# Side-chain swaps in a minibinder against a bacterial DUF1330 protein

The target is a DUF1330 domain-containing protein from bacteria.

Target sequence: MTAYLIVNYDVDNPELYGEYQQGAGPALKIGTDCKLLVLDGDSTQVEGEGAGKQTVVLEFESMEKAKEIYESGEYQAVVGKRHDATSKHFAVLVNGFG

Starting binder sequence: SLKKFLQFIMYFLGDLFFILAAGEFDKEELKKEVYEKVQEIKKKIEEEKEELSKEEIKKFVRELIKIVEKLEKEGLDLKKSKSILEKILNQ

In silico complex, binder last:
């Protein structure tokens, strides 16, 4: 039932990324409709290649809620800034056990 | 370099927006204070980016460390960010 958005990338343009974050917090409803579990700007790659340094993990009450918020007009209005400010994008929605 | 310090500061100011949104503390006055200080620092950096001295950058870092300490009192774990800010201050 619980779902997670897990993202990992390098932040190439910190100013533009910060503009994204200012808009994305409200758009993703962080603190009300999801929990910020991880905000790590110095992630350690332990296997493989191509991991970015920035990792964010958000916990949602369900996969349906996570998709609704991710696909929302509010979030889609700002997500382009993240794409433009970052590289090595890795973004997944995953099911938890609960 | 001064540019790398400013890039980290701008990155950290952005992270503070997520931290403030995620905050589970009941102190709206603290949230407002931090938000206003973040916007003030961001504006000064954007207006004077190329002409900021090392000492002016250290002034911003000292203000950010105070903000981090206030947030840590609310239960947030910001040890890594604080360590980086302290390293910049000691350059």
């Amino acid at each position: 039932m619980t779902a997670y958005l897990i993202v990992n990338y390098d932040v190439d343009n910190p100013e533009l990324y910060g503009e994204y974050q200012q808009g994305a917090g409200p758009a993703l409803k962080i603190g009300t409709d999801c929990k910020l579990l991880v905000l790590d700007g110095d992630s350690t790659q332990v296997e493989g290649e191509g991991a970015g340094k920035q990792t964010v993990v958000l916990e949602f009450e369900s996969m349906e809620k996570a998709k609704e918020i991710y696909e929302s007009g509010e979030y889609q209005a700002v997500v382009g800034k993240r794409h433009d400010a970052t590289s090595k994008h890795f973004a997944v929605l995953v099911n938890g056990f609960g | 370099s001064l540019k790398k310090f400013l890039q980290f500061i701008m990155y950290f100011l952005g992270d503070l927006f997520f931290i403030l949104a995620a905050g589970e503390f009941d102190k709206e006055e603290l949230k407002k204070e931090v938000y206003e200080k973040v916007q003030e620092i961001k504006k000064k950096i954007e207006e004077e980016k190329e002409e900021l001295s090392k000492e002016e950058i250290k002034k911003f870092v000292r203000e950010l460390i105070k903000i981090v300490e206030k947030l840590e009192k609310e239960g947030l774990d910001l040890k890594k960010s604080k360590s980086i800010l302290e390293k910049i201050l000691n350059q």

All the structures and binding effects described here are computed predictions, not measurements.

1. Gly14, in the binder's first helix, only grazes target Gly18 and Gln21. Is p.Gly14Pro expected to enhance affinity, reduce it or leave it alone? It is expected to reduce it greatly. The mutant cannot be placed reliably on the target. Proline lacks the backbone hydrogen that a helix needs and adds a ring where there was no side chain, so distortion or crowding is a likely cause. The starting design remains the baseline.

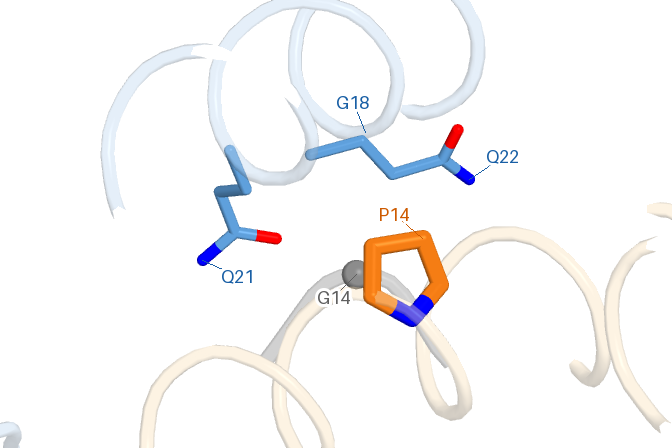
The p.Gly14Pro site with target Gly18, Gln21 and Gln22, with the old side chain in gray, the new in orange and target residues in blue, as in all close-ups. These views use one predicted model apiece and draw its polar contacts as dashes; some don't hold up in repeat predictions, and the text doesn't count them.

2. Binder Gln7, earlier in the same helix, makes only glancing contact with target Pro14. Does p.Gln7Met improve the fit to the target? Yes, predicted binding improves. Met7 settles against Pro14, and its nonpolar chain probably suits the proline ring better than an amide does. Elsewhere, salt bridges from binder Lys49 to target Glu15 and from binder Lys80 to target Asp42 disappear, and binder Glu63 approaches the like charge of target Glu15. This mutant nevertheless becomes the baseline.

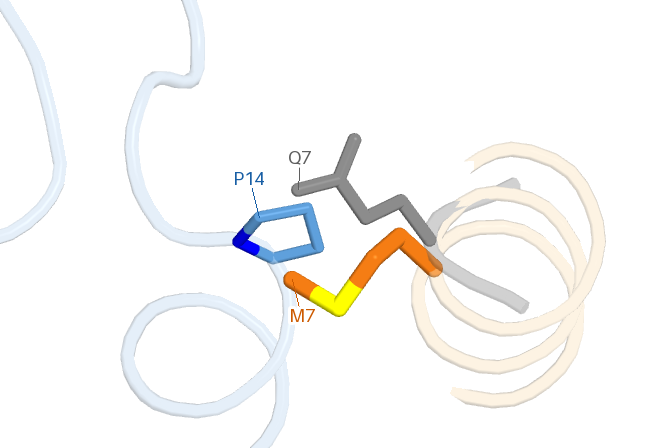
The p.Gln7Met swap beside target Pro14.

3. Binder Ile19, in the first helix, rests against target Leu39. Which is predicted to bind more tightly, the p.Ile19Met mutant or the baseline? The baseline is, so Ile19 stays. Methionine meets the same leucine, and the contacts do not explain the difference.

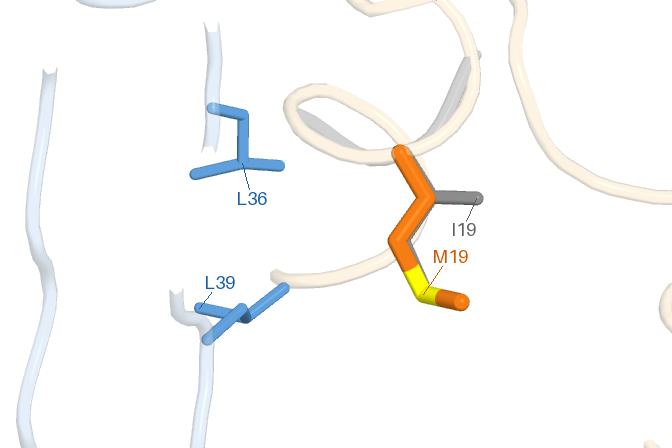
The p.Ile19Met swap with target Leu36 and Leu39.

4. Binder Met10, in the first helix, just brushes target Glu15. In which direction does p.Met10Phe shift modelled affinity? It shifts it upward. Phe10 lies against target Pro14 and Glu15, while neighboring binder Tyr11 gains contact with target Gly41. The broad, rigid ring probably covers the proline and the glutamate's carbon atoms better than a flexible chain can. The new baseline carries both Met7 and Phe10.

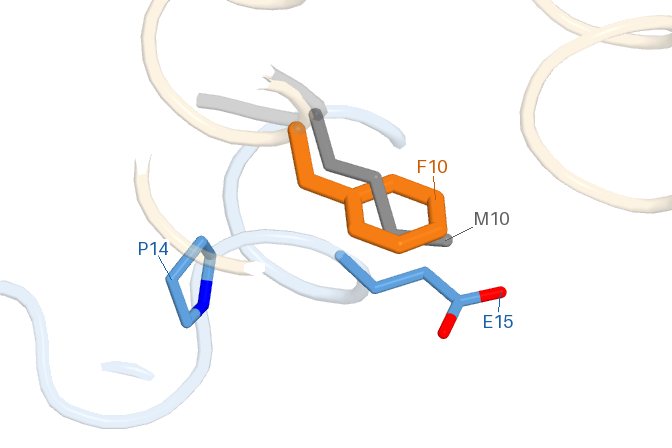
The p.Met10Phe swap with target Pro14 and Glu15.

5. Binder Phe17, in the first helix, leans on target Gln22. Does p.Phe17Tyr do anything to binding at all? Yes, it is predicted to weaken it severely, and no dependable bound arrangement emerges. Tyrosine adds only a hydroxyl, which suggests that the ring's tip has little room or no partner for a polar group. The baseline keeps Phe17.

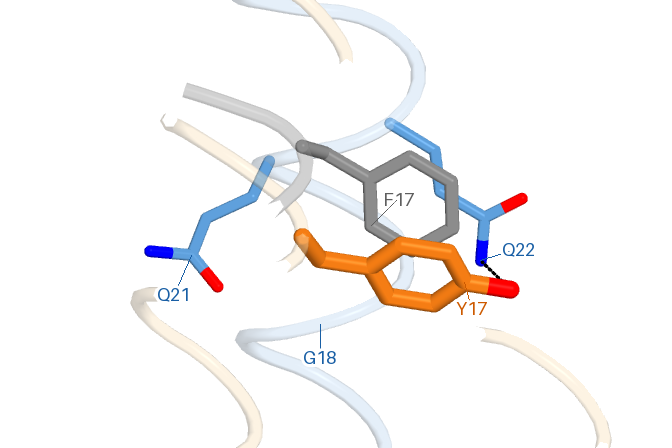
The p.Phe17Tyr swap near target Gly18, Gln21 and Gln22.

6. The swap p.Phe17Gln puts an amide in place of that same binder ring beside target Gln22. How is binding affected? Very negatively, according to the prediction, which leaves the mutant's position uncertain. Two glutamines could in principle form a hydrogen bond, but that possibility seems a poor substitute for the phenyl ring's packing. The swap is dropped.

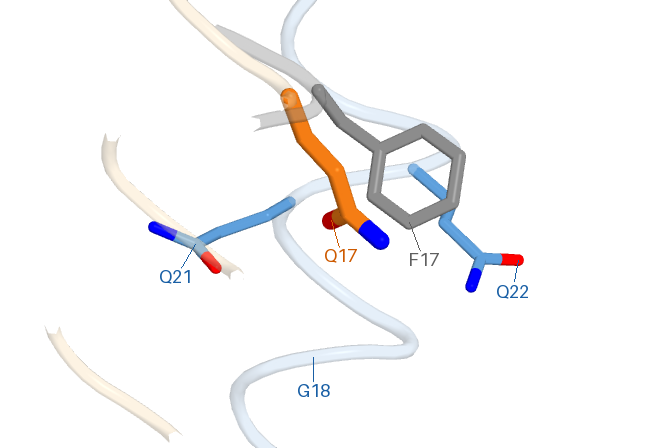
The p.Phe17Gln swap near target Gly18, Gln21 and Gln22.

7. Binder Phe18, in the first helix, nestles among target Gln21, Ala24, Gly25, Ile30 and Leu39. Is p.Phe18Val affinity-enhancing, affinity-reducing or neutral? It is strongly affinity-reducing in the computation, with no trustworthy placement on the target. Valine is also hydrophobic, but probably falls short of filling this largely nonpolar pocket. Phe18 stays.

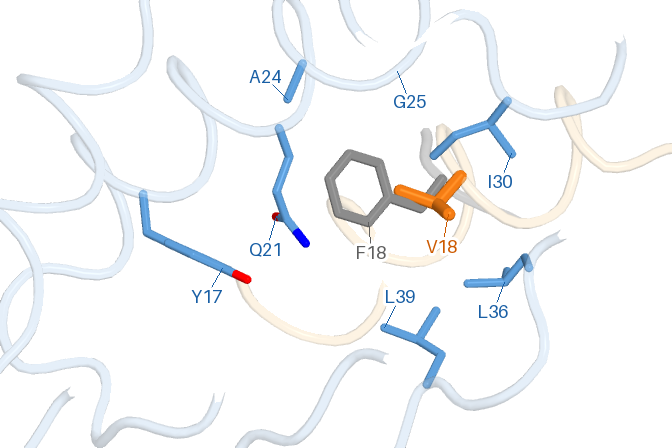
The p.Phe18Val swap among target residues including Gln21, Ala24, Gly25, Ile30 and Leu39.

8. Binder Ala22, late in the first helix, sits against target Leu36. Does p.Ala22Met make the two surfaces more complementary? No, predicted binding becomes much worse, and the modelled complex is too uncertain to interpret. A plausible reading is that the helix lies so close to the target here that a methyl group fits but a long chain does not. Ala22 is retained.

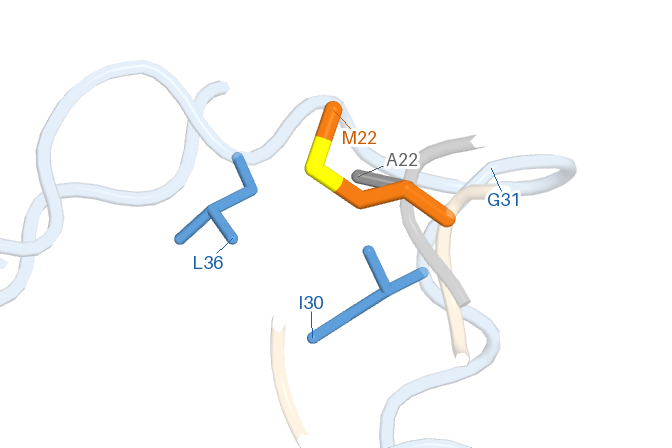
The p.Ala22Met swap with target Ile30, Gly31 and Leu36.

9. Lys70, in the binder's third helix, forms a hydrogen bond with target Gln22. Between p.Lys70Arg and the baseline, which should hold the target more tightly? The prediction favors the baseline, which stands. Arg70 keeps the hydrogen bond and adds packing against Gln22, but binder Tyr11 loses touch with target Gly41. The longer side chain may nudge the binder out of position, though the local contacts show no clear penalty.

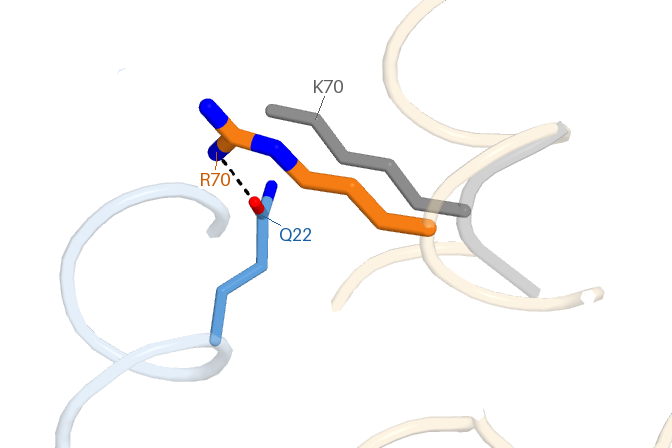
The p.Lys70Arg swap beside target Gln22.

10. Binder Met7 lies against target Pro14. Which way does p.Met7Glu move affinity? Computed affinity drops sharply. Glu7 still reaches Pro14, but hydrogen bonds from binder Asp15 to target Gln54 and from binder Lys70 to target Gln22 are lost. Binder Glu63 also moves away from target Glu15, which ought to ease repulsion. A carboxylate probably suits neither the nonpolar proline nor the acidic target residue next to it. Met7 remains.

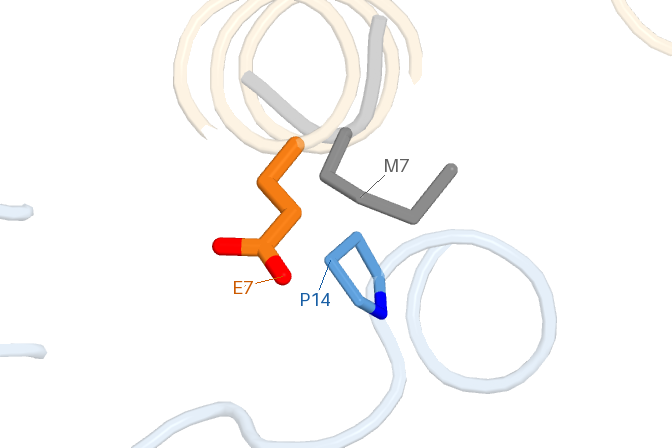
The p.Met7Glu swap beside target Pro14.

11. Binder Asp15, in the first helix, hydrogen-bonds to target Gln21 and Gln54, has a backbone hydrogen bond with Gln21, and touches target Leu39. Does p.Asp15Gln make any difference? Yes, it strengthens predicted binding. Gln15 preserves all those interactions, and binder Phe17 now reaches target Gln21, although binder Met7 and Tyr11 lose their respective contacts with target Pro14 and Gly41. A neutral amide may be easier than a charge to bury beside leucine. Gln15 joins Met7 and Phe10 in the baseline.

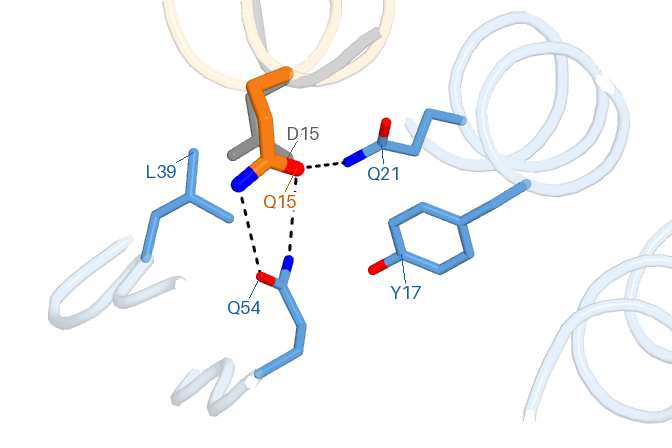
The p.Asp15Gln swap with target Tyr17, Gln21, Leu39 and Gln54.

12. Binder Phe18 still occupies the pocket lined by target Gln21, Ala24, Gly25, Ile30 and Leu39. How does binding respond to p.Phe18Trp? It is expected to suffer badly. Trp18 adds contacts with target Tyr20, Leu28 and Leu36 and a hydrogen bond to the Gln21 backbone. Among other shifts, binder Lys80 gains a salt bridge to target Asp40, while binder Lys70 loses its bond to target Gln22. The richer contacts do not account for the drop, though the larger ring may strain the fit. Phe18 is kept.

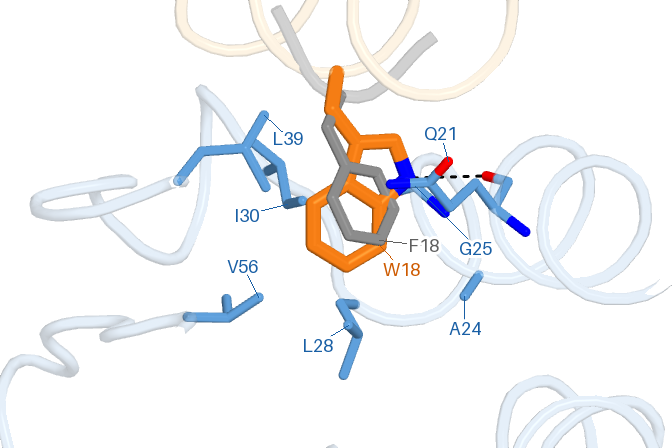
The p.Phe18Trp swap among target residues including Gln21, Ala24, Leu28, Ile30 and Leu39.

13. The swap p.Phe18Thr replaces the binder ring in that same pocket with a small polar side chain. Does it count as enhancing, reducing or neutral for affinity? It reduces predicted affinity by a wide margin. The binder docks differently, with Thr18 against target Val11 and Pro14. This suggests that the phenyl ring helps fix where the whole helix sits. The baseline is unchanged.

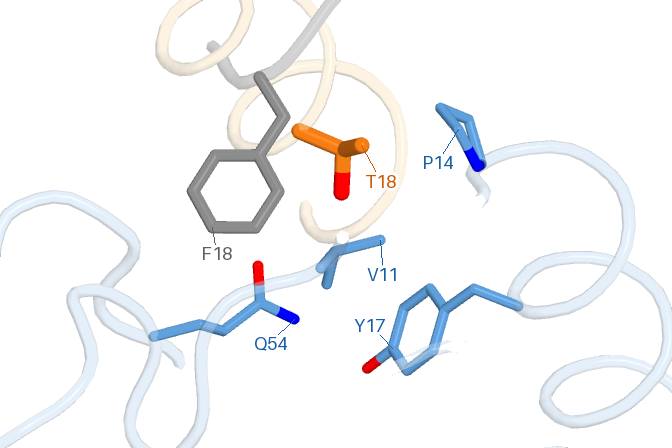
The p.Phe18Thr swap, with the old binder laid onto the new pose, near target Val11, Pro14, Tyr17 and Gln54.

14. Binder Phe17 now spans target Gln21 and Gln22. Does p.Phe17Ala give a better-matched interface? No, modelled binding is far weaker. Ala17 touches only Gln22. Binder Tyr11 loses contact with target Pro14 as binder Met7 regains it, binder Lys70 trades its hydrogen bond to Gln22 for simple packing, and binder Glu63 nears the like charge of target Glu19. A methyl group probably covers too little of the glutamines, and the swap is set aside.

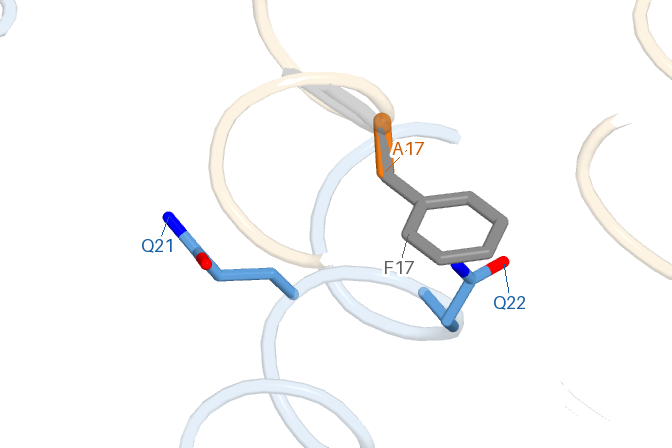
The p.Phe17Ala swap with target Gln21 and Gln22.

15. Binder Lys70 donates a hydrogen bond to target Gln22. Which binds more tightly, p.Lys70His or the baseline? Neither, as they look about equivalent in the prediction. His70 maintains the hydrogen bond and also rests against Gln22, so it seems able to do lysine's job without a clear advantage. The baseline keeps Lys70.

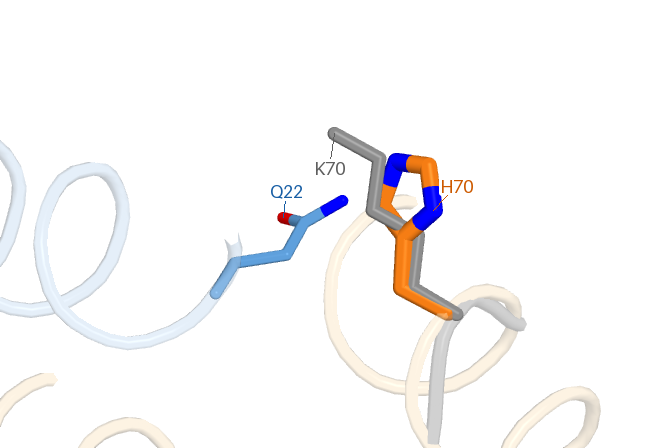
The p.Lys70His swap beside target Gln22.

16. The swap p.Phe17Ile puts a branched hydrocarbon where the binder's ring meets target Gln21 and Gln22. Where does predicted affinity go? It goes steeply downward. Ile17 touches both glutamines and binder Met7 recovers target Pro14, so the contacts alone offer no explanation. Taken with the tyrosine, glutamine and alanine mutants, the result suggests a need for a flat, wholly nonpolar ring. Phe17 stays.

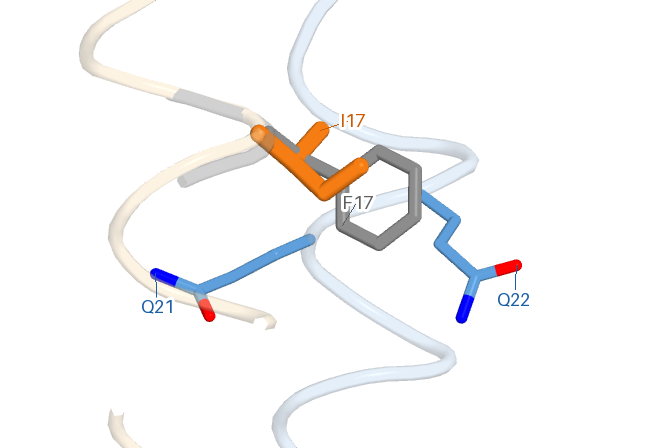
The p.Phe17Ile swap with target Gln21 and Gln22.

17. Binder Ile19 still adjoins target Leu39, in a baseline that has gained Phe10 and Gln15 since mutant 3. Does p.Ile19Met alter binding in this setting? Not really, since it is predicted to be about neutral. Met19 again contacts Leu39. The same swap was unfavorable earlier, so its effect may depend on the surrounding sequence. With no gain in either setting, Ile19 remains.

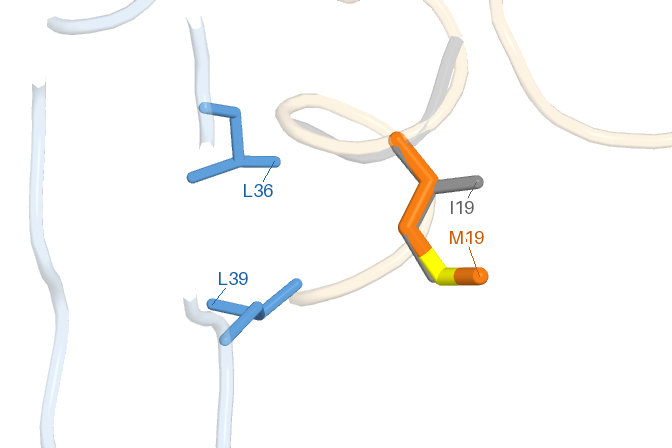
The p.Ile19Met swap near target Leu36 and Leu39.

18. Binder Gly14 continues to skim target Gly18 and Gln21. What effect does p.Gly14Lys have on binding? The computed effect is strongly negative, and no convincing complex forms in the model. Lysine, unlike proline, is comfortable in a helix, so their shared result points toward a lack of space between the binder and target helices. Gly14 is retained.

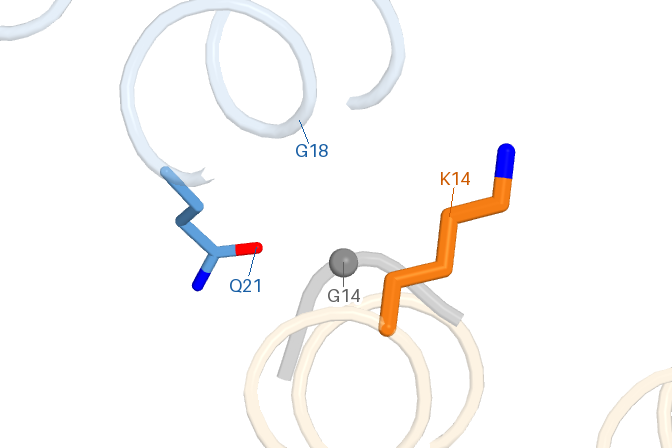
The p.Gly14Lys swap with target Gly18 and Gln21.

The best design overall is mutant 11, which carries p.Gln7Met, p.Met10Phe and p.Asp15Gln. It is predicted to bind far better than the starting design, and its interface is modelled with confidence.

Final binder sequence: SLKKFLMFIFYFLGQLFFILAAGEFDKEELKKEVYEKVQEIKKKIEEEKEELSKEEIKKFVRELIKIVEKLEKEGLDLKKSKSILEKILNQ

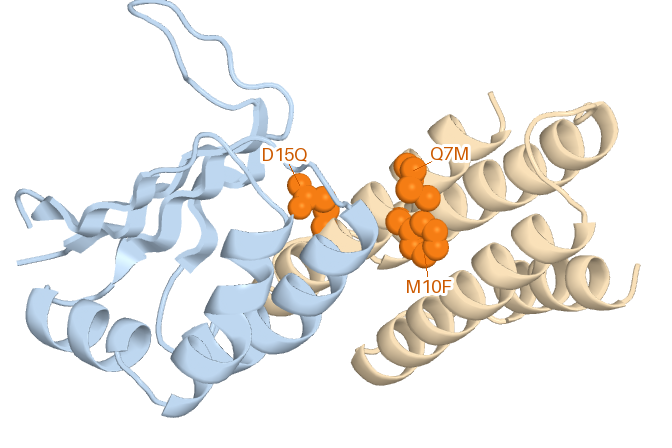
The whole final complex, with the target in pale blue, the binder in pale orange and the side chains that differ from the start as orange spheres.

Against this target, the predictions favor a binder whose first helix presents closely fitted phenyl rings. Binder Phe18 fills the pocket around target Ala24, Ile30 and Leu39, Phe17 covers target Gln21 and Gln22, and Phe10 covers target Pro14 and Glu15. Uncharged side chains are preferred at binder positions 7 and 15: methionine at 7, although its contact with target Pro14 is absent from the final model, and glutamine at 15, bonding to target Gln21 and Gln54. Binder Ile19 supplies nonpolar contact with target Leu39, and lysine or histidine at binder position 70 bonds to target Gln22, with arginine faring worse. Binder Tyr11 and Ala21 also touch the target but are untested.

The predictions argue against replacing binder Phe17 or Phe18, even with another aromatic residue, against enlarging binder Gly14 or Ala22, and against a negative charge at binder position 7. They appear to reward a side chain that matches the shape and polarity of its site over one that simply touches more of the target.